User: How does this 90-residue minibinder sit on its target, a bacterial Cupin 2 conserved barrel domain-containing protein?

Target: MREQKENMPVAMEQPGFKLLSPGAWGGMVVEYCECTERIDLGPMMEGLPDDKCPCPHWGYMLKGALHLQYADGTEEVIKDGDLYYMPEGHTGWFEPRSAMIIFSPEAEQKVVAEHIAKKMQG

Starting binder: GKDMKKIEKLGKELEAKIESGKYTKKEINALNKAFADEVKKIVKATTDKDVMRLALNTAVALALETIKRYGTAQAGRLFALMFFIKKKLN

Here is the predicted structure of the unmutated complex.
């Protein structure tokens, strides 16, 4: 299975941030993420355990950088050109003009997506 | 009001289609997009916060059912609508 960026459905979009996904391939949700502005992950993570994402991620950083803080206080910077494994329990922020490829287990990714949707309730 | 009844009708019709399981992922994506586009027009035109909150909560319910039955990728247009409404409410 393969897909071009231009043909991927938009999975989430807001000013300065776009997430593309063809869905799950072989039990892993496949995502292409890009931003033009600094994007703080903290607000979306609020209400999850330790206010951090419980979903692990694997992938490749195409451009820019992602600054991470873990529940145990560990910090990490994933920068352009890095292959990465991002364990559960992370939060952080994207530098402006960042892009990355993300693979996530489907079950854990659904938990995070449902959380974000529920937080939007008025 | 007229806007609230329209949102309720569109939401109930779409929810039934999602729950039926009879549609492909591509078809669900198109149906969610059509809902989002039409409701966005209503939200853009209104100053009634009750209309905006109904639209938001309807989109949340549809997104949760879409994620459950199809996956997160099929809910993308509903997330975009949610963020748009949330920004206007603030």
């Amino acid at each position: 299975m393969r897909e071009q960026k231009e043909n991927m459905p938009v999975a989430m979009e807001q000013p300065g941030f776009k997430l593309l996904s063809p869905g799950a391939w072989g039990g892993m949700v496949v995502e292409y993420c890009e931003c033009t502005e600094r994007i703080d992950l903290g607000p979306m993570m609020e209400g999850l355990p330790d206010d951090k994402c419980p979903c692990p991620h694997w992938g490749y950083m195409l451009k820019g950088a992602l600054h991470l803080q873990y529940a145990d206080g560990t910090e990490e910077v994933i920068k352009d050109g890095d292959l990465y494994y991002m364990p559960e329990g992370h939060t952080g922020w994207f530098e402006p003009r960042s892009a990355m490829i993300i693979f996530s287990p489907e079950a854990e990714q659904k938990v995070v997506a449902e959380h974000i949707a529920k937080k939007m309730q008025g | 009001g007229k806007d609230m009844k329209k949102i309720e009708k569109l939401g109930k019709e779409l929810e039934a289609k999602i729950e039926s399981g009879k549609y492909t992922k591509k078809e669900i994506n198109a149906l969610n997009k059509a809902f989002a586009d039409e409701v966005k027009k209503i939200v853009k035109a209104t100053t009634d916060k009750d209309v905006m909150r109904l639209a938001l909560n309807t989109a949340v319910a549809l997104a949760l059912e879409t994620i459950k039955r199809y996956g997160t990728a099929q809910a993308g247009r509903l997330f975009a609508l949610m963020f748009f409404i949330k920004k206007k409410l603030n």

Reply: All structures and binding effects here are predicted by a model, not measured in a laboratory. The binder lays helices 3 and 4 against the target's last helix. From helix 3, Leu56, Val60, Leu64 and Ile67 cover the stretch from target Lys110 to Gln121, while Asn57 hydrogen-bonds to the backbone of target Gly122. From helix 4, Thr72 hydrogen-bonds to target Gln109, Ala73 meets target Ser21, and Phe79 rests on the helix. Binder Met82, Phe83 and Lys86 gather around target Met120.

User: What does p.Lys68Arg + p.Phe79Leu + p.Met82Arg do to the binder?

Reply: Lys68 grazes target Lys110, Phe79 covers target Ala113, Ile116 and Ala117, and Met82 meets target Ala117 and Met120. The variant is predicted to bind far worse, with no reliable placement. Losing a ring and adding charge probably suit this nonpolar patch poorly.

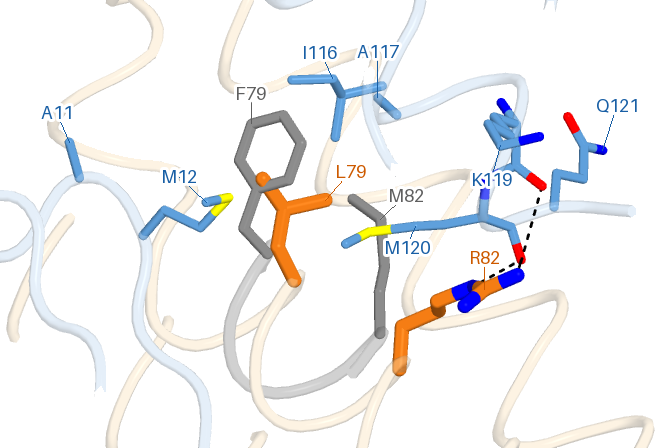
Binder p.Phe79Leu + p.Met82Arg near target Ile116, Ala117 and Met120, with old side chains gray, new ones orange and target residues blue. Dashes in these pictures mark polar contacts in a single prediction; a bond that most other predictions lack is treated as absent in the text.

User: And p.Gly1Ser + p.Glu15Ala + p.Phe79Tyr?

Reply: Of these, only Phe79 has steady contacts, with target Ala113, Ile116 and Ala117. Predicted binding is improved, and this becomes the baseline. Tyr79 lies against target Met12, Ile116 and Ala117 and hydrogen-bonds to the Ala113 backbone. Keeping the ring while adding a hydroxyl anchor may explain the gain, though that mutation is not tested alone.

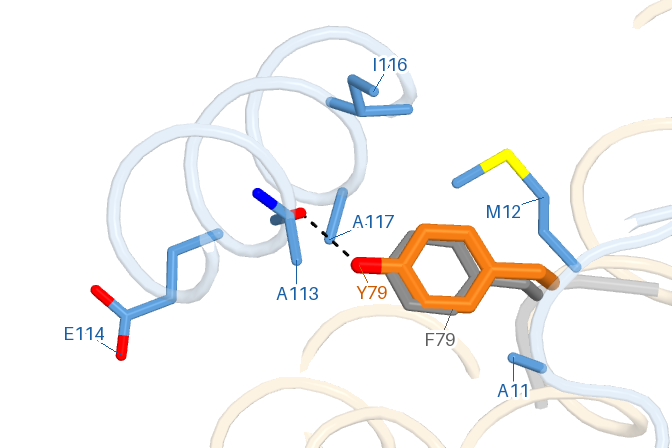
Binder p.Phe79Tyr beside target Met12, Ala113, Ile116 and Ala117.

User: What about p.Asn57Asp + p.Leu64Arg + p.Tyr79Phe?

Reply: Asn57 and Tyr79 bond to the target backbone, and Leu64 lies across target Glu114, Ala117 and Lys118. The predicted effect is strongly negative. Both bonds disappear, and Arg64 keeps only target Lys118, although binder Arg53 gains a bond to the backbone of target Gln121. Neither aspartate nor phenylalanine has a side-chain donor for a backbone carbonyl, which may matter.

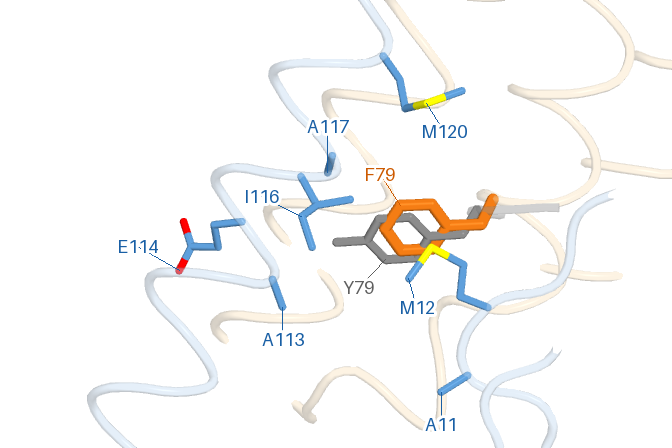
Binder p.Tyr79Phe with target Met12, Ala113 and Ile116.

User: How does p.Ile67Thr + p.Ala75Ile + p.Lys86Asn fare?

Reply: Ile67 nestles among target Lys110, Ala113 and Glu114, Ala75 brushes target Ala11, and Lys86 leans on target Met120. The set is expected to reduce affinity greatly, and its position is uncertain. Shorter polar side chains at 67 and 86 plausibly give up useful hydrocarbon surface.

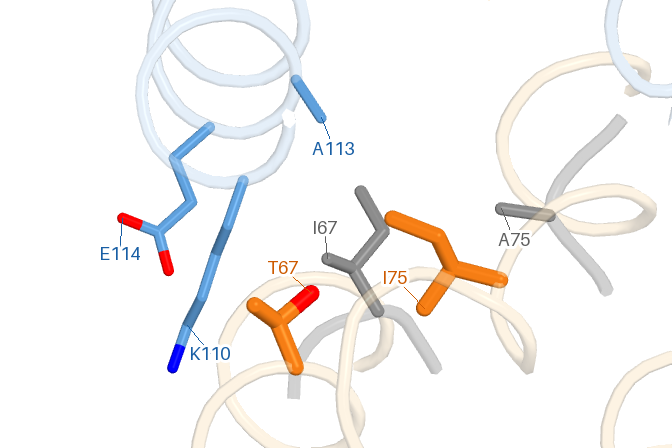
Binder p.Ile67Thr + p.Ala75Ile near target Lys110, Ala113 and Glu114.

User: What happens with p.Arg77Ser + p.Ala80Gly + p.Met82Ile?

Reply: In helix 4, Arg77 and Ala80 skim target Val10 and Glu13 respectively, while Met82 contacts target Ala117 and Met120. Predicted binding is sharply reduced. Ile82 retains only Met120, which binder Leu56 and Val60 lose, and Asn57 shifts its bond to target Gln121. A branched residue and a flexible glycine may disturb how the helices sit.

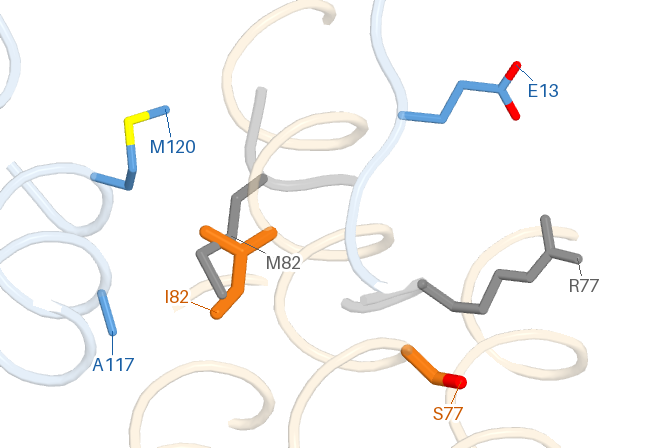
Binder p.Met82Ile + p.Arg77Ser with target Glu13, Ala117 and Met120.

User: And p.Met4Ala + p.Glu38Asp + p.Lys40Glu?

Reply: These residues, in helices 1 and 2, have no lasting contact with the target. The variant is predicted to bind better and becomes the baseline. The replacements also stay clear, so contacts do not explain the gain.

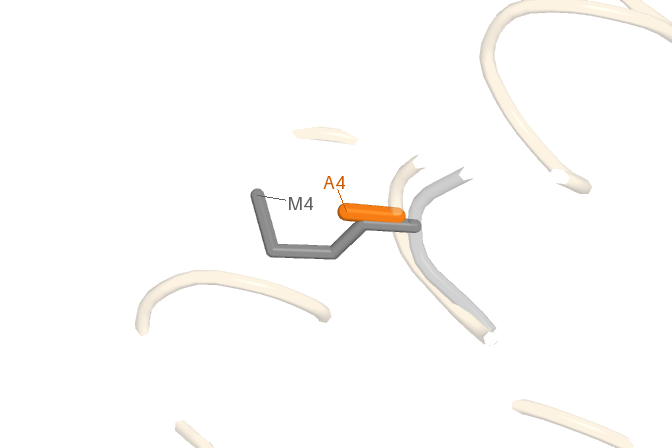
Binder p.Met4Ala, with no target residue near enough to draw.

User: What follows from p.Glu8Lys + p.Ala55Gly + p.Arg77Pro?

Reply: Glu8 in helix 1 and Ala55 in helix 3 are off the interface, and Arg77 grazes target Val10. The combination is expected to enhance affinity, and all three join the baseline. Pro77 still only grazes Val10, while binder Thr72 gains packing against target Gln109. A subtle repositioning of helix 4 is possible, but no single mutation can take credit.

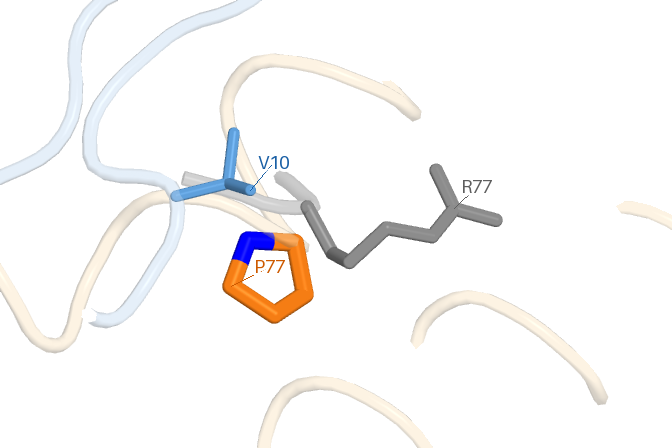
Binder p.Arg77Pro next to target Val10.

User: How about p.Leu64Ser + p.Ala73Leu + p.Phe83Trp?

Reply: Leu64 now rests on target Glu114 and Lys118, Ala73 on target Ser21, and Phe83 on target Met12, Gln14 and Met120. By the model, this variant is far less likely to bind, and no dependable arrangement emerges. Serine offers less packing surface, while the two larger residues may crowd the target's strands.

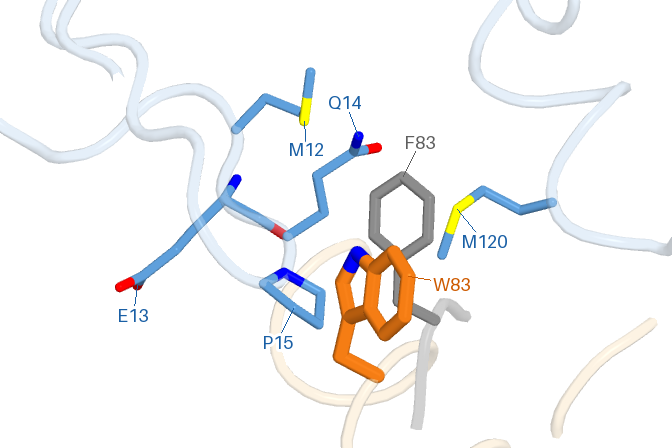
Binder p.Phe83Trp among target Met12, Gln14 and Met120.

User: And p.Leu64Arg + p.Ala73Asp + p.Tyr79Asn?

Reply: Leu64 touches target Glu114 and Lys118, Ala73 meets target Ser21, and Tyr79 bridges target Met12 and the last helix. Predicted binding is greatly reduced, with no clear docking. Asparagine probably cannot span the ring's space, and Arg64 could repel target Lys118.

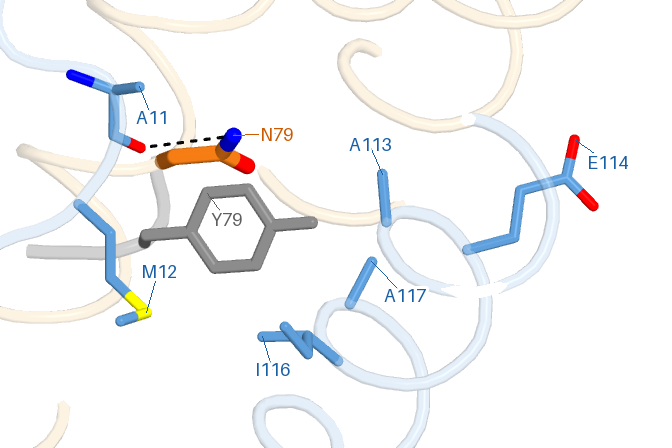
Binder p.Tyr79Asn near target Met12, Ala113 and Ile116.

User: What does p.Asn57Ala + p.Phe83Ile + p.Lys86Glu do?

Reply: Asn57 bonds to target Gly122, while Phe83 and Lys86 flank target Met120. The predicted effect is strongly negative, and the binder cannot be placed reliably. Removing a hydrogen-bonding group and a ring while reversing a charge likely loosens this end of the interface.

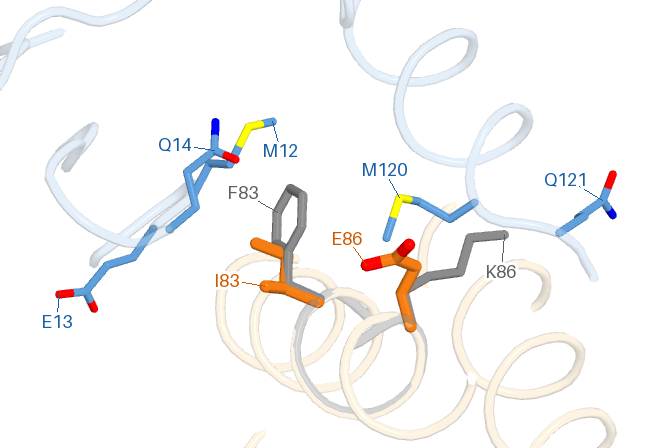
Binder p.Phe83Ile + p.Lys86Glu, overlaid on the baseline's pose, with target Met12, Gln14 and Met120.

User: What about p.Asn29Asp + p.Lys68Thr + p.Tyr79Phe?

Reply: Asn29 in helix 2 brushes target Pro9, Lys68 brushes target Lys110, and Tyr79 bonds to target Ala113. This variant is predicted to bind much worse. Phe79 preserves the ring contacts without the bond, Asp29 loses touch, and Thr68 stays marginal. Binder Leu64 gains target Ala117, while Thr72 loses packing on target Gln109. The hydroxyl again looks valuable, though other mutations accompany its removal.

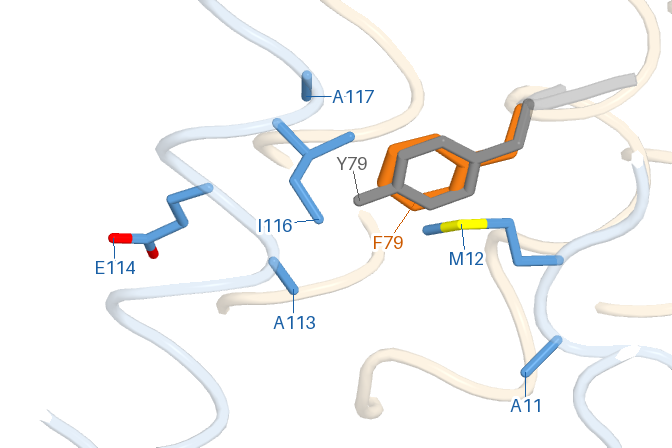
Binder p.Tyr79Phe beside target Ala113, Ile116 and Ala117.

User: How does p.Asn57Tyr + p.Val60Phe + p.Lys86Arg fare?

Reply: Asn57 holds target Gly122, Val60 fits against target Ala117, Met120 and Gln121, and Lys86 also meets Met120. These mutations are expected to reduce affinity substantially, leaving no trustworthy pose. All three add bulk where the fit is probably already close.

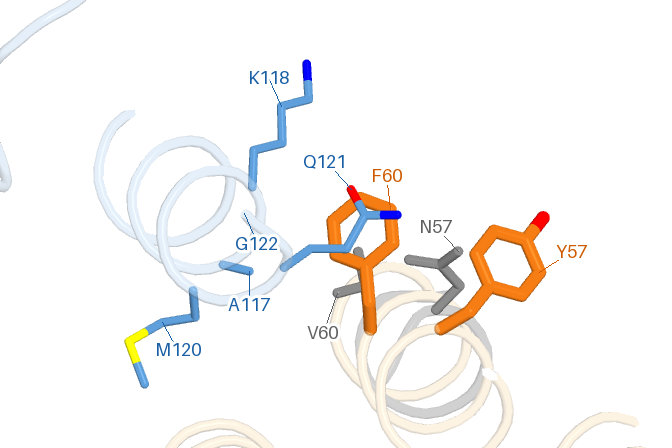
Binder p.Val60Phe + p.Asn57Tyr near target Ala117, Met120, Gln121 and Gly122.

User: And p.Leu56Glu + p.Leu64Tyr + p.Met82Ile?

Reply: Leu56 and Met82 help enclose target Met120, and Leu64 spans target Glu114 and Lys118. The model makes binding far less likely and leaves the geometry unresolved. A carboxylate beside methionine may be costly to bury, and the other replacements may fit poorly.

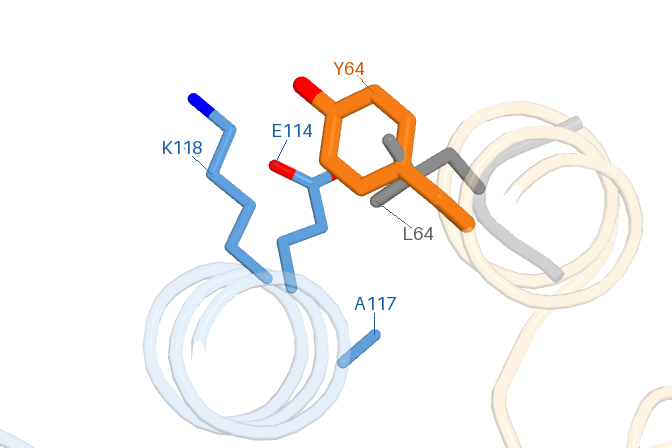
Binder p.Leu64Tyr with target Glu114, Ala117 and Lys118.

User: What happens with p.Lys68Arg + p.Ala73Met + p.Ala75Tyr?

Reply: Ala73 sits on target Ser21, while Lys68 and Ala75 lightly touch target Lys110 and Ala11 respectively. Predicted binding is sharply reduced. Met73 adds target Pro9, Pro22 and Gly23, and Tyr75 reaches target Ala113. However, binder Thr72 loses its bond to target Gln109, and Val60 leaves target Ala117. The added bulk may pry existing contacts apart.

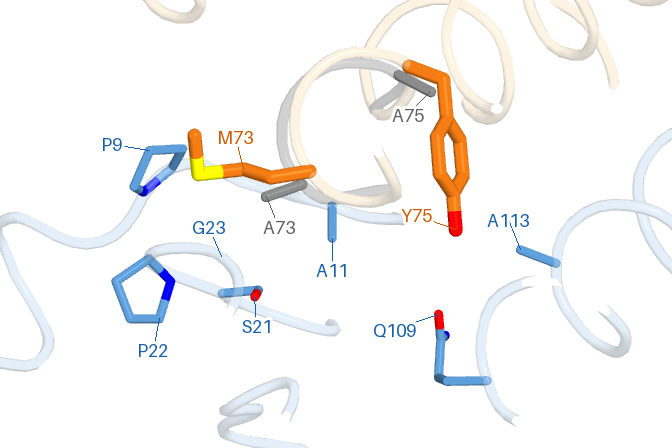
Binder p.Ala73Met + p.Ala75Tyr near target Pro9, Ser21 and Ala113.

User: How about p.Leu56Ile + p.Leu64Val + p.Ala73Ile?

Reply: Leu56 contacts target Met120, Leu64 target Glu114 and Lys118, and Ala73 target Ser21. The variant is predicted to bind worse. Ile56 and Val64 keep those partners, and Ile73 adds target Pro9, Ala11 and Gly23. Binder Ile67 and Lys68 also gain contacts, but Thr72 loses packing on target Gln109. Conserving nonpolar character may limit the damage, yet wider contact need not mean a better fit.

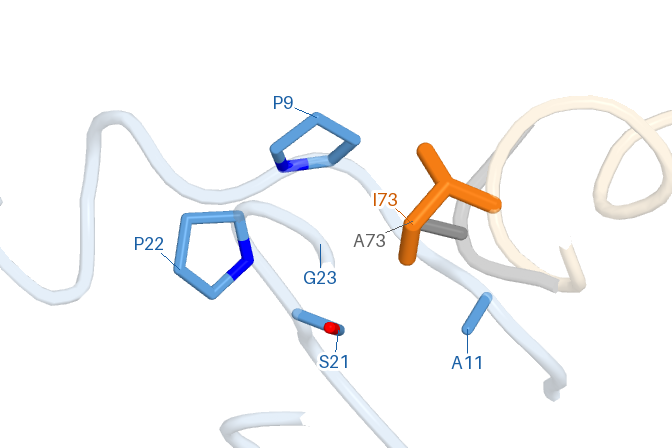
Binder p.Ala73Ile among target Pro9, Ala11, Ser21 and Gly23.

User: And p.Ile67Leu + p.Phe83Tyr + p.Lys86Pro?

Reply: Ile67 lies against target Lys110, Ala113 and Glu114, while Phe83 and Lys86 share target Met120. The predicted effect is strongly negative, with no convincing complex. Proline may distort the end of helix 4, and a hydroxyl at 83 may lack a partner.

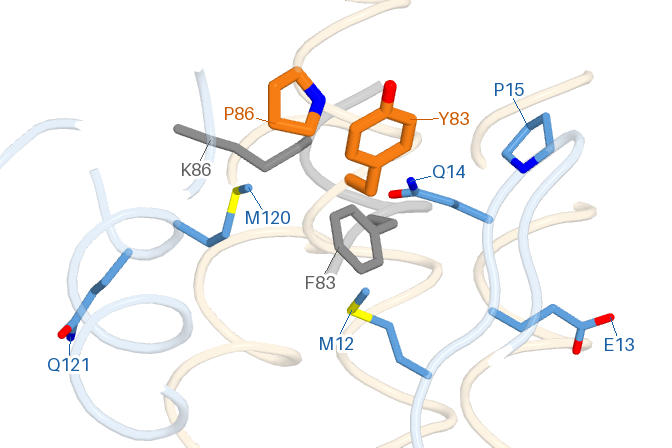
Binder p.Phe83Tyr + p.Lys86Pro beside target Met12, Gln14 and Met120.

User: What does p.Lys17Ile + p.Thr66Ala + p.Thr72Gly do?

Reply: Only Thr72 steadily engages the target, bonding to Gln109 and resting on it and Ala113. The set is expected to reduce affinity greatly. Gly72 merely skims both, although binder Leu64 gains target Ala117 and Lys68 gains a backbone hydrogen bond with target Lys110. Losing threonine's hydroxyl and methyl groups is a plausible cause.

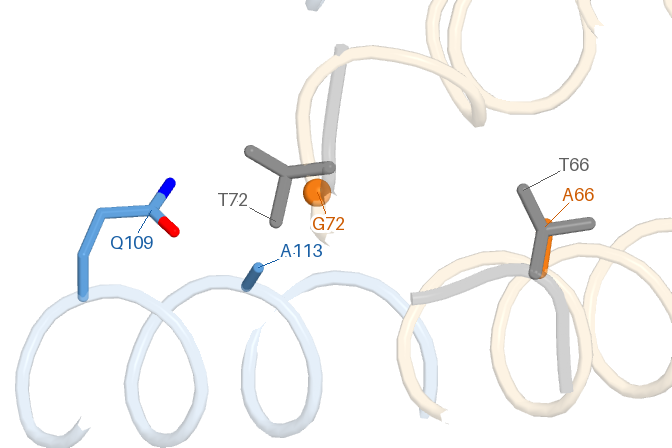
Binder p.Thr72Gly + p.Thr66Ala with target Gln109 and Ala113.

User: What about p.Val60Pro + p.Gly71Ser + p.Ala75Leu?

Reply: Val60 contacts target Ala117, Met120 and Gln121, while loop residue Gly71 grazes target Lys110 and Ala75 grazes target Ala11. This variant is predicted to bind far worse and has no settled placement. Proline could kink helix 3, and replacing glycine could strain the turn into helix 4.

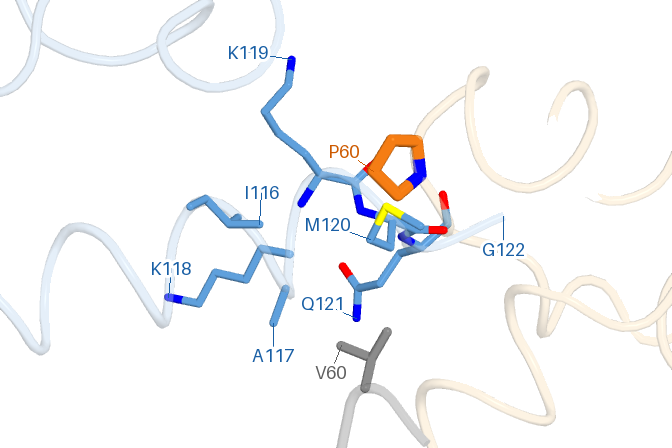
Binder p.Val60Pro, overlaid on the baseline's pose, near target Ala117, Met120 and Gln121.

User: Which design is best overall?

Reply: It is the baseline carrying p.Gly1Ser + p.Met4Ala + p.Glu8Lys + p.Glu15Ala + p.Glu38Asp + p.Lys40Glu + p.Ala55Gly + p.Arg77Pro + p.Phe79Tyr. It is predicted to bind far better than the start, with a confidently modelled interface.

Final binder: SKDAKKIKKLGKELAAKIESGKYTKKEINALNKAFADDVEKIVKATTDKDVMRLGLNTAVALALETIKRYGTAQAGPLYALMFFIKKKLN

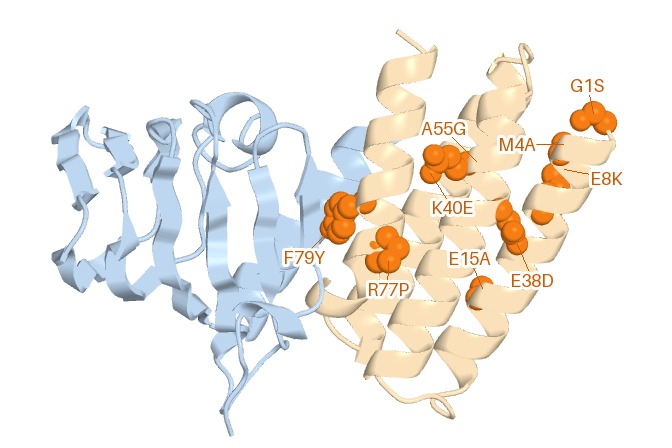
The whole final complex, with the target pale blue, the binder pale orange and side chains that differ from the start as orange spheres.

User: What does this target want from a binder?

Reply: The predictions favor close nonpolar packing along its last helix. Binder Leu56, Val60, Met82, Phe83 and the long chain of Lys86 surround target Met120, while aliphatic Leu64 and Ile67 cover the region around target Glu114. They also favor polar anchors: Asn57 to target Gly122, Thr72 to target Gln109, and Tyr79, which combines ring packing with a bond to the backbone of target Ala113.

Because the mutations come in groups, each preference is an inference. Still, the predictions favor keeping binder positions 73 and 75 small, and avoiding new charges in the nonpolar patch, extra bulk at 60, proline at 60 or 86, and the loss of any of those anchors.